Student: The target is the VapC45 PIN like domain-containing protein.

Target sequence: MTELRFFSDRSLGDHEVPKALRAAGWQVVSMRERYGSVTAQALADIDWIRDASGEGEVLLTGDKAIAKRPLEARAVVAATARVFALGRNQLTGTQKVQRLLDHEKAIFRRASTQAGPYVVSISERGLETLKLFS

Starting minibinder: NISMKKYKEFLKNKSLKELLKILKAALKELKEFAKKDKNIAKMISVSISAIETALEAVKKSPNKIGKEDIKSLKKLIVMAMLAIEGIKEAQAKQ

Here is the predicted structure of the unmutated complex.
């Protein structure tokens, strides 16, 4: 499996992050590109987790709290989702890109070799699998 | 868009219990549409699955449902109501 497809959610922004990842060779669709601006704002996390995982996509989010919230954590389990999450704080779009690219090899290795469900947090130090609320 | 604002306003002050009742009713209606038309069933199957996932999560852990979960339930209801409206409008054009 050499061609992973990624879905980038609303919390990563509509423009800078998806565009930069594509320029670095990632196959990425953003939430706005898939659903349009109005629907993308209105969708629950449960909806796009189910939908994008059903398309075989690996999910990128800026919201690691997905692992702790009962509805979203259950959606990750039910969809067998592969989720990579940045922390919910203070990164600029440029910093989000850099964080993802700094760990590109680890992200691609994990996503291509490990079936979901999981939420993996990506910090400056590396990848950490989060406990999913049960 | 106008329907979305109307549905959001309708749901604004609903309790968790009221939101669940509304969501279950919407799910029942979506399932009835899916039984009658295989193309509709395929179109809304992800929405049905998302609603079922949410209902089961609340059932399993009702005392762990916070503000963000309430917001998610409201979003699911709005999308379900829009889907129902769209299906009814499409059928009315026949």
């Amino acid at each position: 499996m050499t061609e992973l497809r990624f879905f980038s959610d609303r919390s990563l922004g509509d423009h800078e992050v998806p565009k930069a990842l594509r320029a670095a060779g990632w196959q990425v669709v953003s939430m706005r590109e898939r659903y349009g601006s109005v629907t993308a704002q209105a969708l629950a996390d449960i909806d796009w987790i189910r939908d994008a995982s059903g398309e075989g996509e690996v999910l990128l989010t800026g919201d690691k709290a997905i692992a702790k919230r009962p509805l979203e954590a259950r959606a990750v389990v039910a969809a067998t989702a592969r989720v990579f999450a940045l922390g919910r704080n203070q990164l600029t779009g440029t910093q989000k890109v850099q964080r993802l690219l700094d760990h590109e090899k680890a992200i691609f290795r994990r996503a291509s070799t490990q079936a979901g469900p999981y939420v993996v947090s990506i910090s400056e130090r590396g990848l950490e699998t989060l406990k999913l609320f049960s | 868009n106008i329907s979305m604002k109307k549905y959001k306003e309708f749901l604004k002050n609903k309790s968790l219990k009221e939101l669940l009742k509304i969501l279950k009713a919407a799910l029942k209606e979506l399932k009835e549409f899916a039984k009658k038309d295989k193309n509709i069933a395929k179109m809304i199957s992800v929405s049905i699955s998302a609603i079922e996932t949410a209902l089961e999560a609340v059932k399993k852990s009702p005392n762990k449902i916070g503000k963000e979960d309430i917001k998610s339930l409201k979003k699911l209801i709005v999308m379900a109501m829009l889907a129902i409206e769209g299906i009814k409008e499409a059928q009315a054009k026949q």

All structures and binding outcomes here are predictions from a modelled interface, not measurements.

What does D69N do to the binder?

Tutor: It is predicted to weaken binding greatly. The binder's D69, in helix 4, rests against target L71 and near the like-charged target E72. Removing that charge looks sensible, yet the variant has no reliable bound structure. The contacts don't explain why.

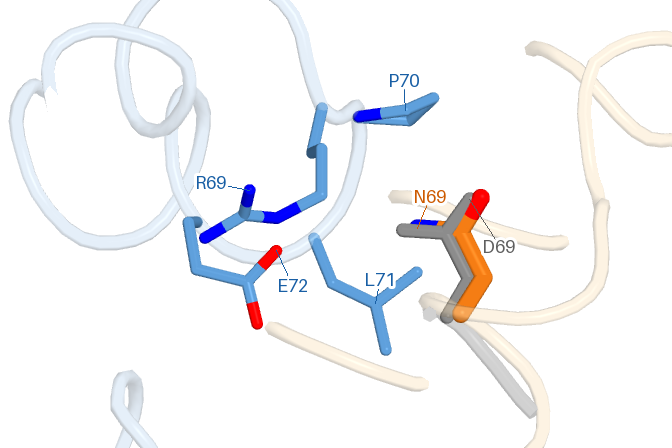
D69N overlaid on the earlier pose, with the old side chain gray, the new one orange, and target R69, P70, L71 and E72 blue. Only one of the repeated predictions is pictured each time, with dashes for its possible hydrogen bonds; the discussion ignores those that don't recur across predictions.

Student: What about A54L, in helix 3?

Tutor: The modelled interaction gets much weaker. The binder's A54 sits against target L71, and with leucine no convincing complex forms. Both side chains are hydrophobic, so the likely problem is lack of room.

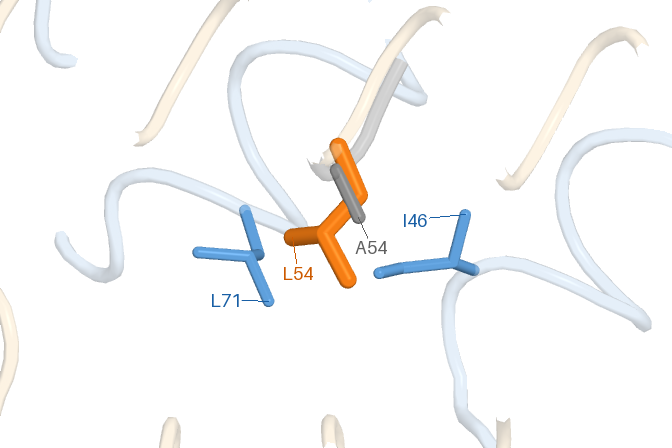
A54L on the earlier pose, beside target I46 and L71.

Student: And A54F with S72K?

Tutor: That variant scores far below the start. Originally, alanine contacts target L71 and serine hydrogen-bonds to target E72. Lysine could in principle pair with that glutamate, but the binder can't be placed with confidence. Crowding at position 54 is plausible, though either mutation may contribute.

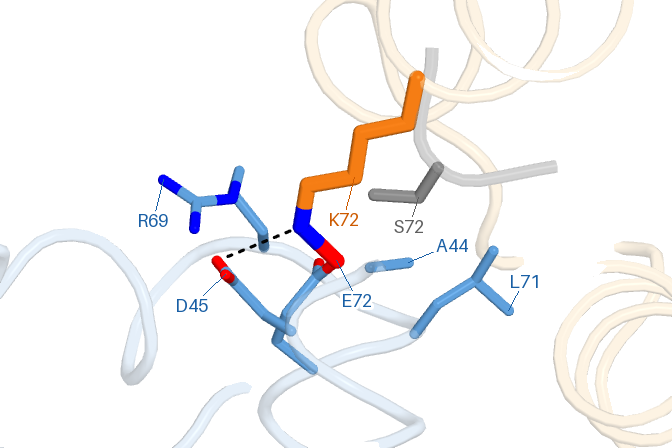
S72K near target R69, L71 and E72.

Student: How does V46G with K60E fare?

Tutor: Predicted binding is much stronger, making this the best design so far. The binder's V46 lies against target D51, whereas G46 makes a backbone hydrogen bond to target R50. At binder position 60, a lysine close to the positive target R74 becomes a glutamate that forms a salt bridge with it. Binder S61 also shifts from target F133 to P70, and binder K64 loses its packing against F133. Turning repulsion into attraction probably helps, but the two mutations' effects can't be separated.

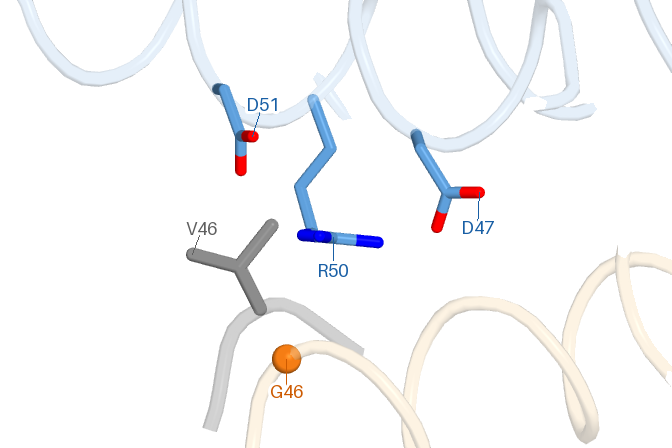
V46G with target D47, R50 and D51.

Student: Keeping both, what does S72T do?

Tutor: It is predicted to be harmful, so serine stays. Threonine keeps the hydrogen bond to target E72 and adds contact with target I46 and L71. Those contacts don't account for the decline, and they show that touching more of the target need not improve a prediction.

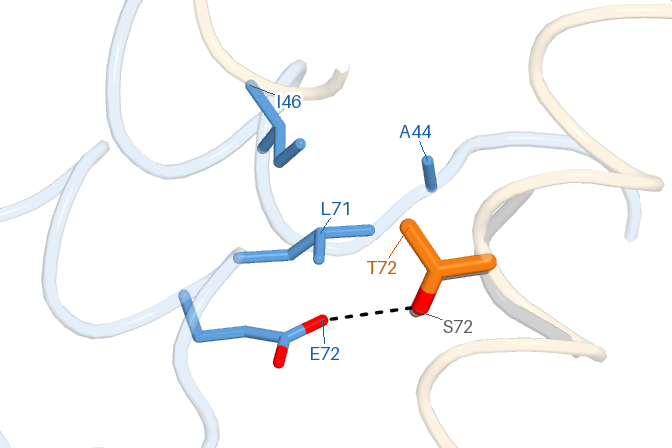
S72T among target A44, I46, L71 and E72.

Student: What happens with A54F and V58E?

Tutor: Predicted binding is far weaker. Beforehand, binder A54 nestles against target L71 while binder V58 only grazes it; afterwards, no dependable arrangement emerges. A bulky ring or a charge beside that leucine could each be unwelcome.

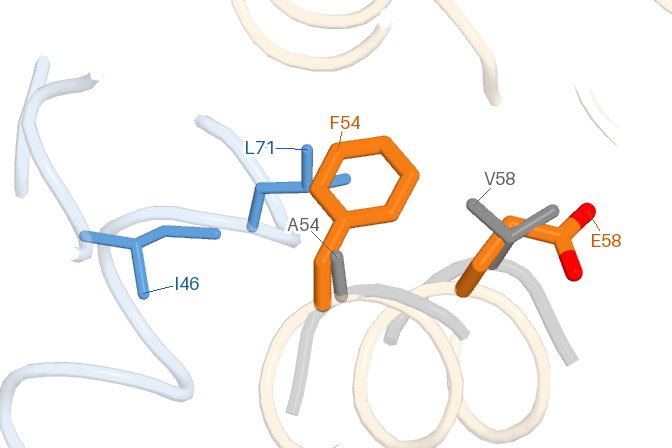
A54F and V58E on the earlier pose, with target I46 and L71.

Student: How about two tyrosines, I65Y and K75Y?

Tutor: They score far below the best design so far. The binder's loop residue I65 contacts target P70, and its K75 lies along target A42, L43 and A44, near the positive R10. Tyrosine would remove that repulsion, but the variant has no trustworthy placement. Perhaps one or both rings fit poorly.

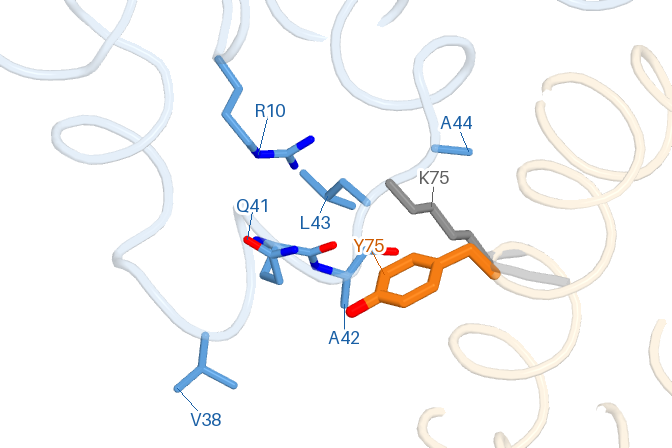
K75Y on the earlier pose, near target R10, A42, L43 and A44.

Student: And A57D with K64E?

Tutor: The modelled interaction gets far weaker. Binder A57 is tucked against target P70, L71 and R74, and binder K64 hydrogen-bonds to the backbone of target F133. The new contacts are too uncertain to read. Burying an aspartate could be costly even near an arginine, as could losing the lysine's hydrogen bond.

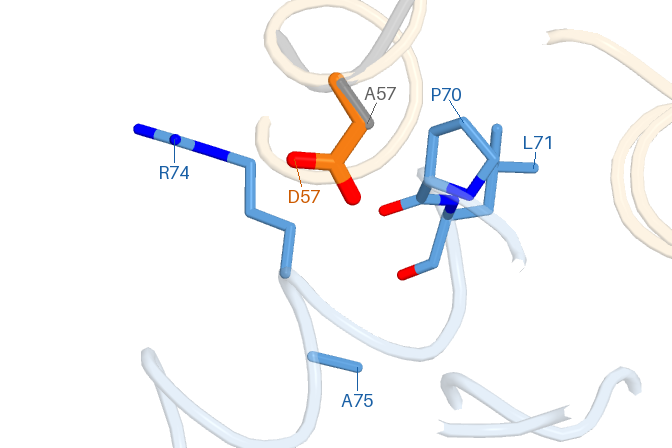
A57D on the earlier pose, with target P70, L71, R74 and A75.

Student: What does D69L give?

Tutor: Much weaker predicted binding. Leucine might seem a better neighbour than aspartate for target L71 and E72, but no credible complex results. Since asparagine also fares badly, the carboxylate itself may matter.

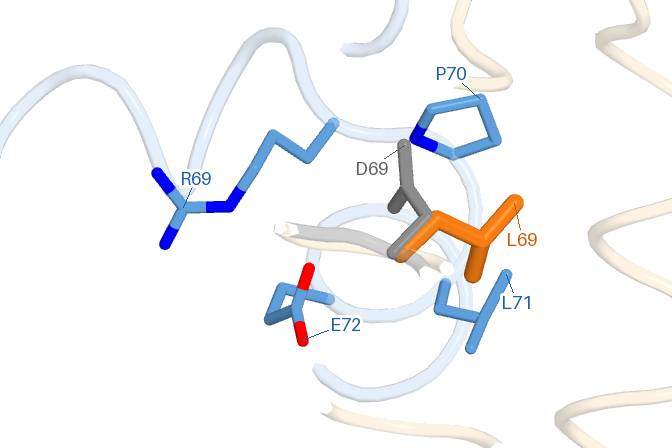
D69L on the earlier pose, beside target L71 and E72.

Student: What about E56Q with M79V?

Tutor: The pair is predicted to be harmless but brings no gain, so it isn't kept. Binder E56 leans on target R74, which glutamine only brushes. Binder M79 skims target A42 and L43, valine skims just A42, and binder K75 loses its contact with A42. These particular contacts seem to contribute little.

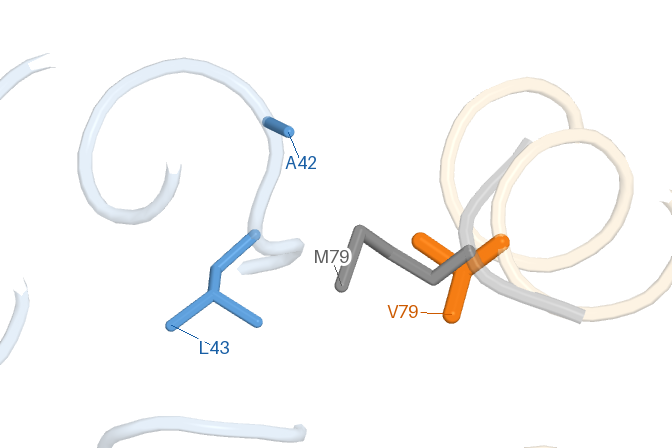
M79V with target A42 and L43.

Student: And A50S?

Tutor: This mutation is predicted to strengthen binding and is carried forward. The binder's A50 hardly reaches target I46, D47 and R50, whereas serine hydrogen-bonds to both D47 and R50. Its hydroxyl can donate and accept hydrogen bonds, which probably suits this charged patch while adding little bulk.

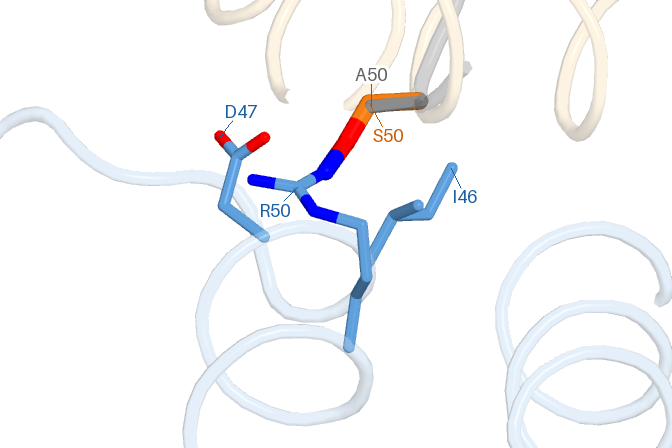
A50S with target I46, D47 and R50.

Student: How do A54R and E56M do?

Tutor: They are predicted to be very harmful. Binder A54 meets target L71 and binder E56 lightly touches target R74 in this comparison, while the variant has no well-defined binding mode. Arginine fits the suspicion that position 54 has little room, although only A54L tests that alone.

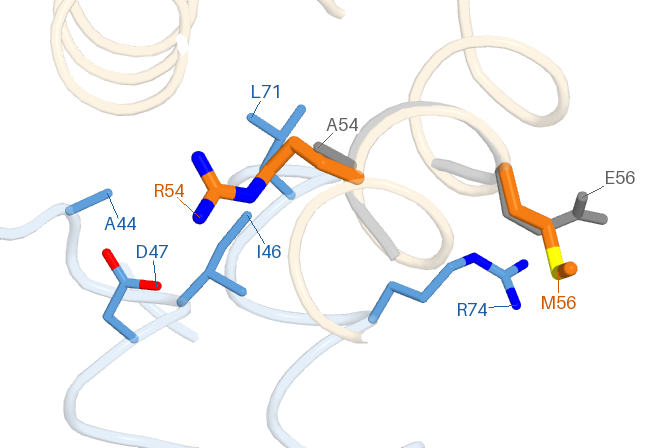
A54R and E56M on the earlier pose, near target I46, D47, L71 and R74.

Student: What comes of S47R with K64Y?

Tutor: The modelled interaction gets stronger, and this becomes the best design so far. Binder S47 just grazes target R50, but arginine reaches target D47 to form a salt bridge. Binder K64, here only marginally touching target P70 and F133, becomes a tyrosine lying against F133, and binder S61 regains contact with that ring. Charge pairing and aromatic packing could both contribute.

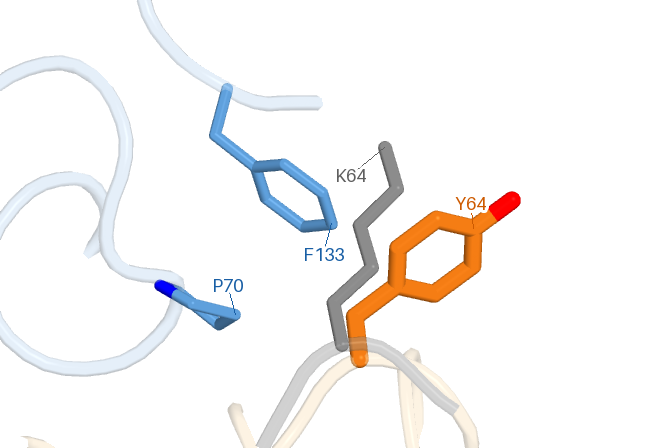
K64Y with target P70 and F133.

Student: From there, what about E60D and K75V?

Tutor: Predicted binding is weaker. Aspartate keeps the salt bridge to target R74. Valine removes the positive charge near target R10 and touches target L43 as well as A44. These contacts look reasonable, so they leave the loss unexplained.

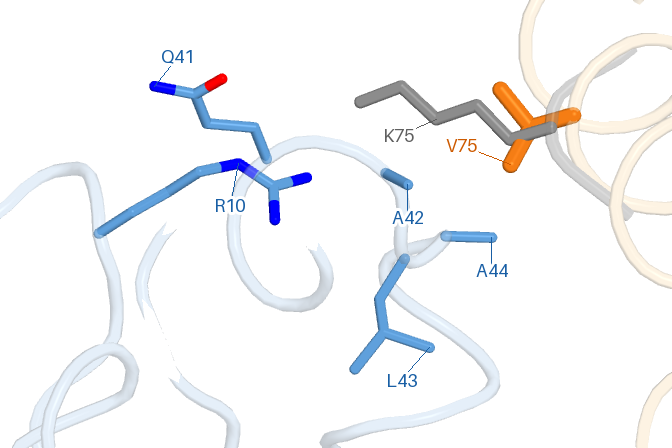
K75V near target R10, L43 and A44.

Student: And R47S with E60K?

Tutor: That variant scores below the best design so far. Both binder positions return to their starting residues, and the salt bridges to target D47 and R74 disappear. Serine makes only slight contact with target R50, as does lysine with target R74. This suggests that at least one bridge matters, without showing which.

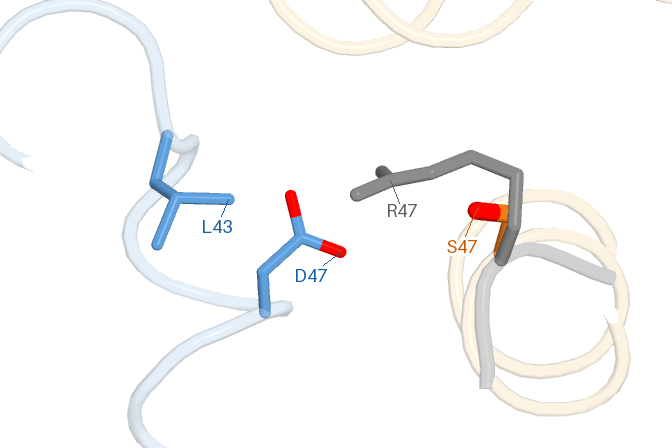
R47S with target L43 and D47.

Student: What does D69Y do?

Tutor: It is predicted to weaken binding sharply. Aspartate still sits by target L71 and E72, and tyrosine leaves the binder's placement unresolved. Amide, aliphatic and aromatic replacements all fare badly, so aspartate may have a role that these contacts don't reveal.

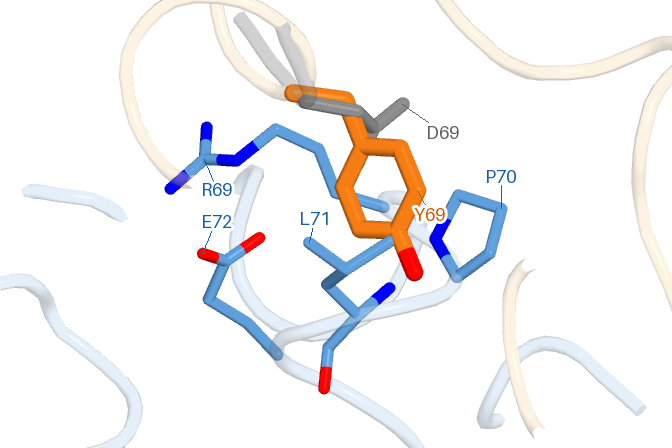
D69Y on the earlier pose, with target R69, P70, L71 and E72.

Student: Which design is best overall?

Tutor: The one carrying V46G, S47R, A50S, K60E and K64Y. It scores far above the start, and its interface is predicted with confidence.

Its sequence: NISMKKYKEFLKNKSLKELLKILKAALKELKEFAKKDKNIAKMISGRISSIETALEAVKESPNYIGKEDIKSLKKLIVMAMLAIEGIKEAQAKQ

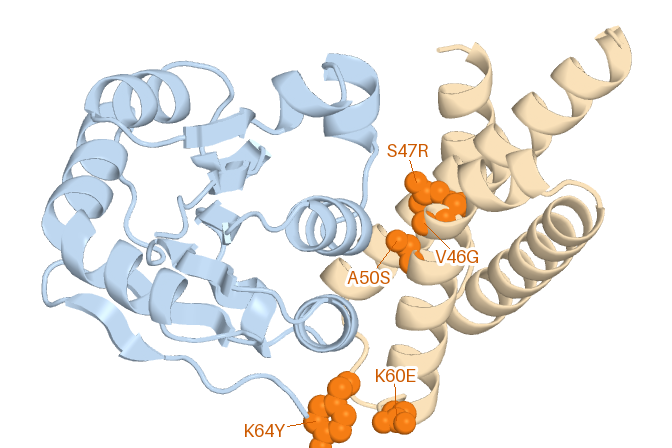
The final complex, with the target pale blue, the binder pale orange and side chains that differ from the start as orange spheres.

Student: So what does this target want from a binder?

Tutor: The predictions favor close packing around target L71, flanked by polar partners. In binder helix 3, that means small residues at A54 and A57, with T53 against target I46, R74 and A75. Target D47 and R50 are met by binder G46's backbone, a positive R47 and a small hydroxyl at S50, while binder E60 offers a negative charge to target R74. In the binder's loop, aromatic Y64 meets target F133 and aliphatic I65 meets target P70. Of the retained mutations, only A50S is shown to help on its own.

In binder helix 4, the predictions favor keeping aspartate at 69 and serine at 72, while L73 and L76 supply hydrophobic contact with target L71 and A44. They argue against enlarging binder A54, replacing D69 merely because it sits near a like charge, or giving up both salt bridges.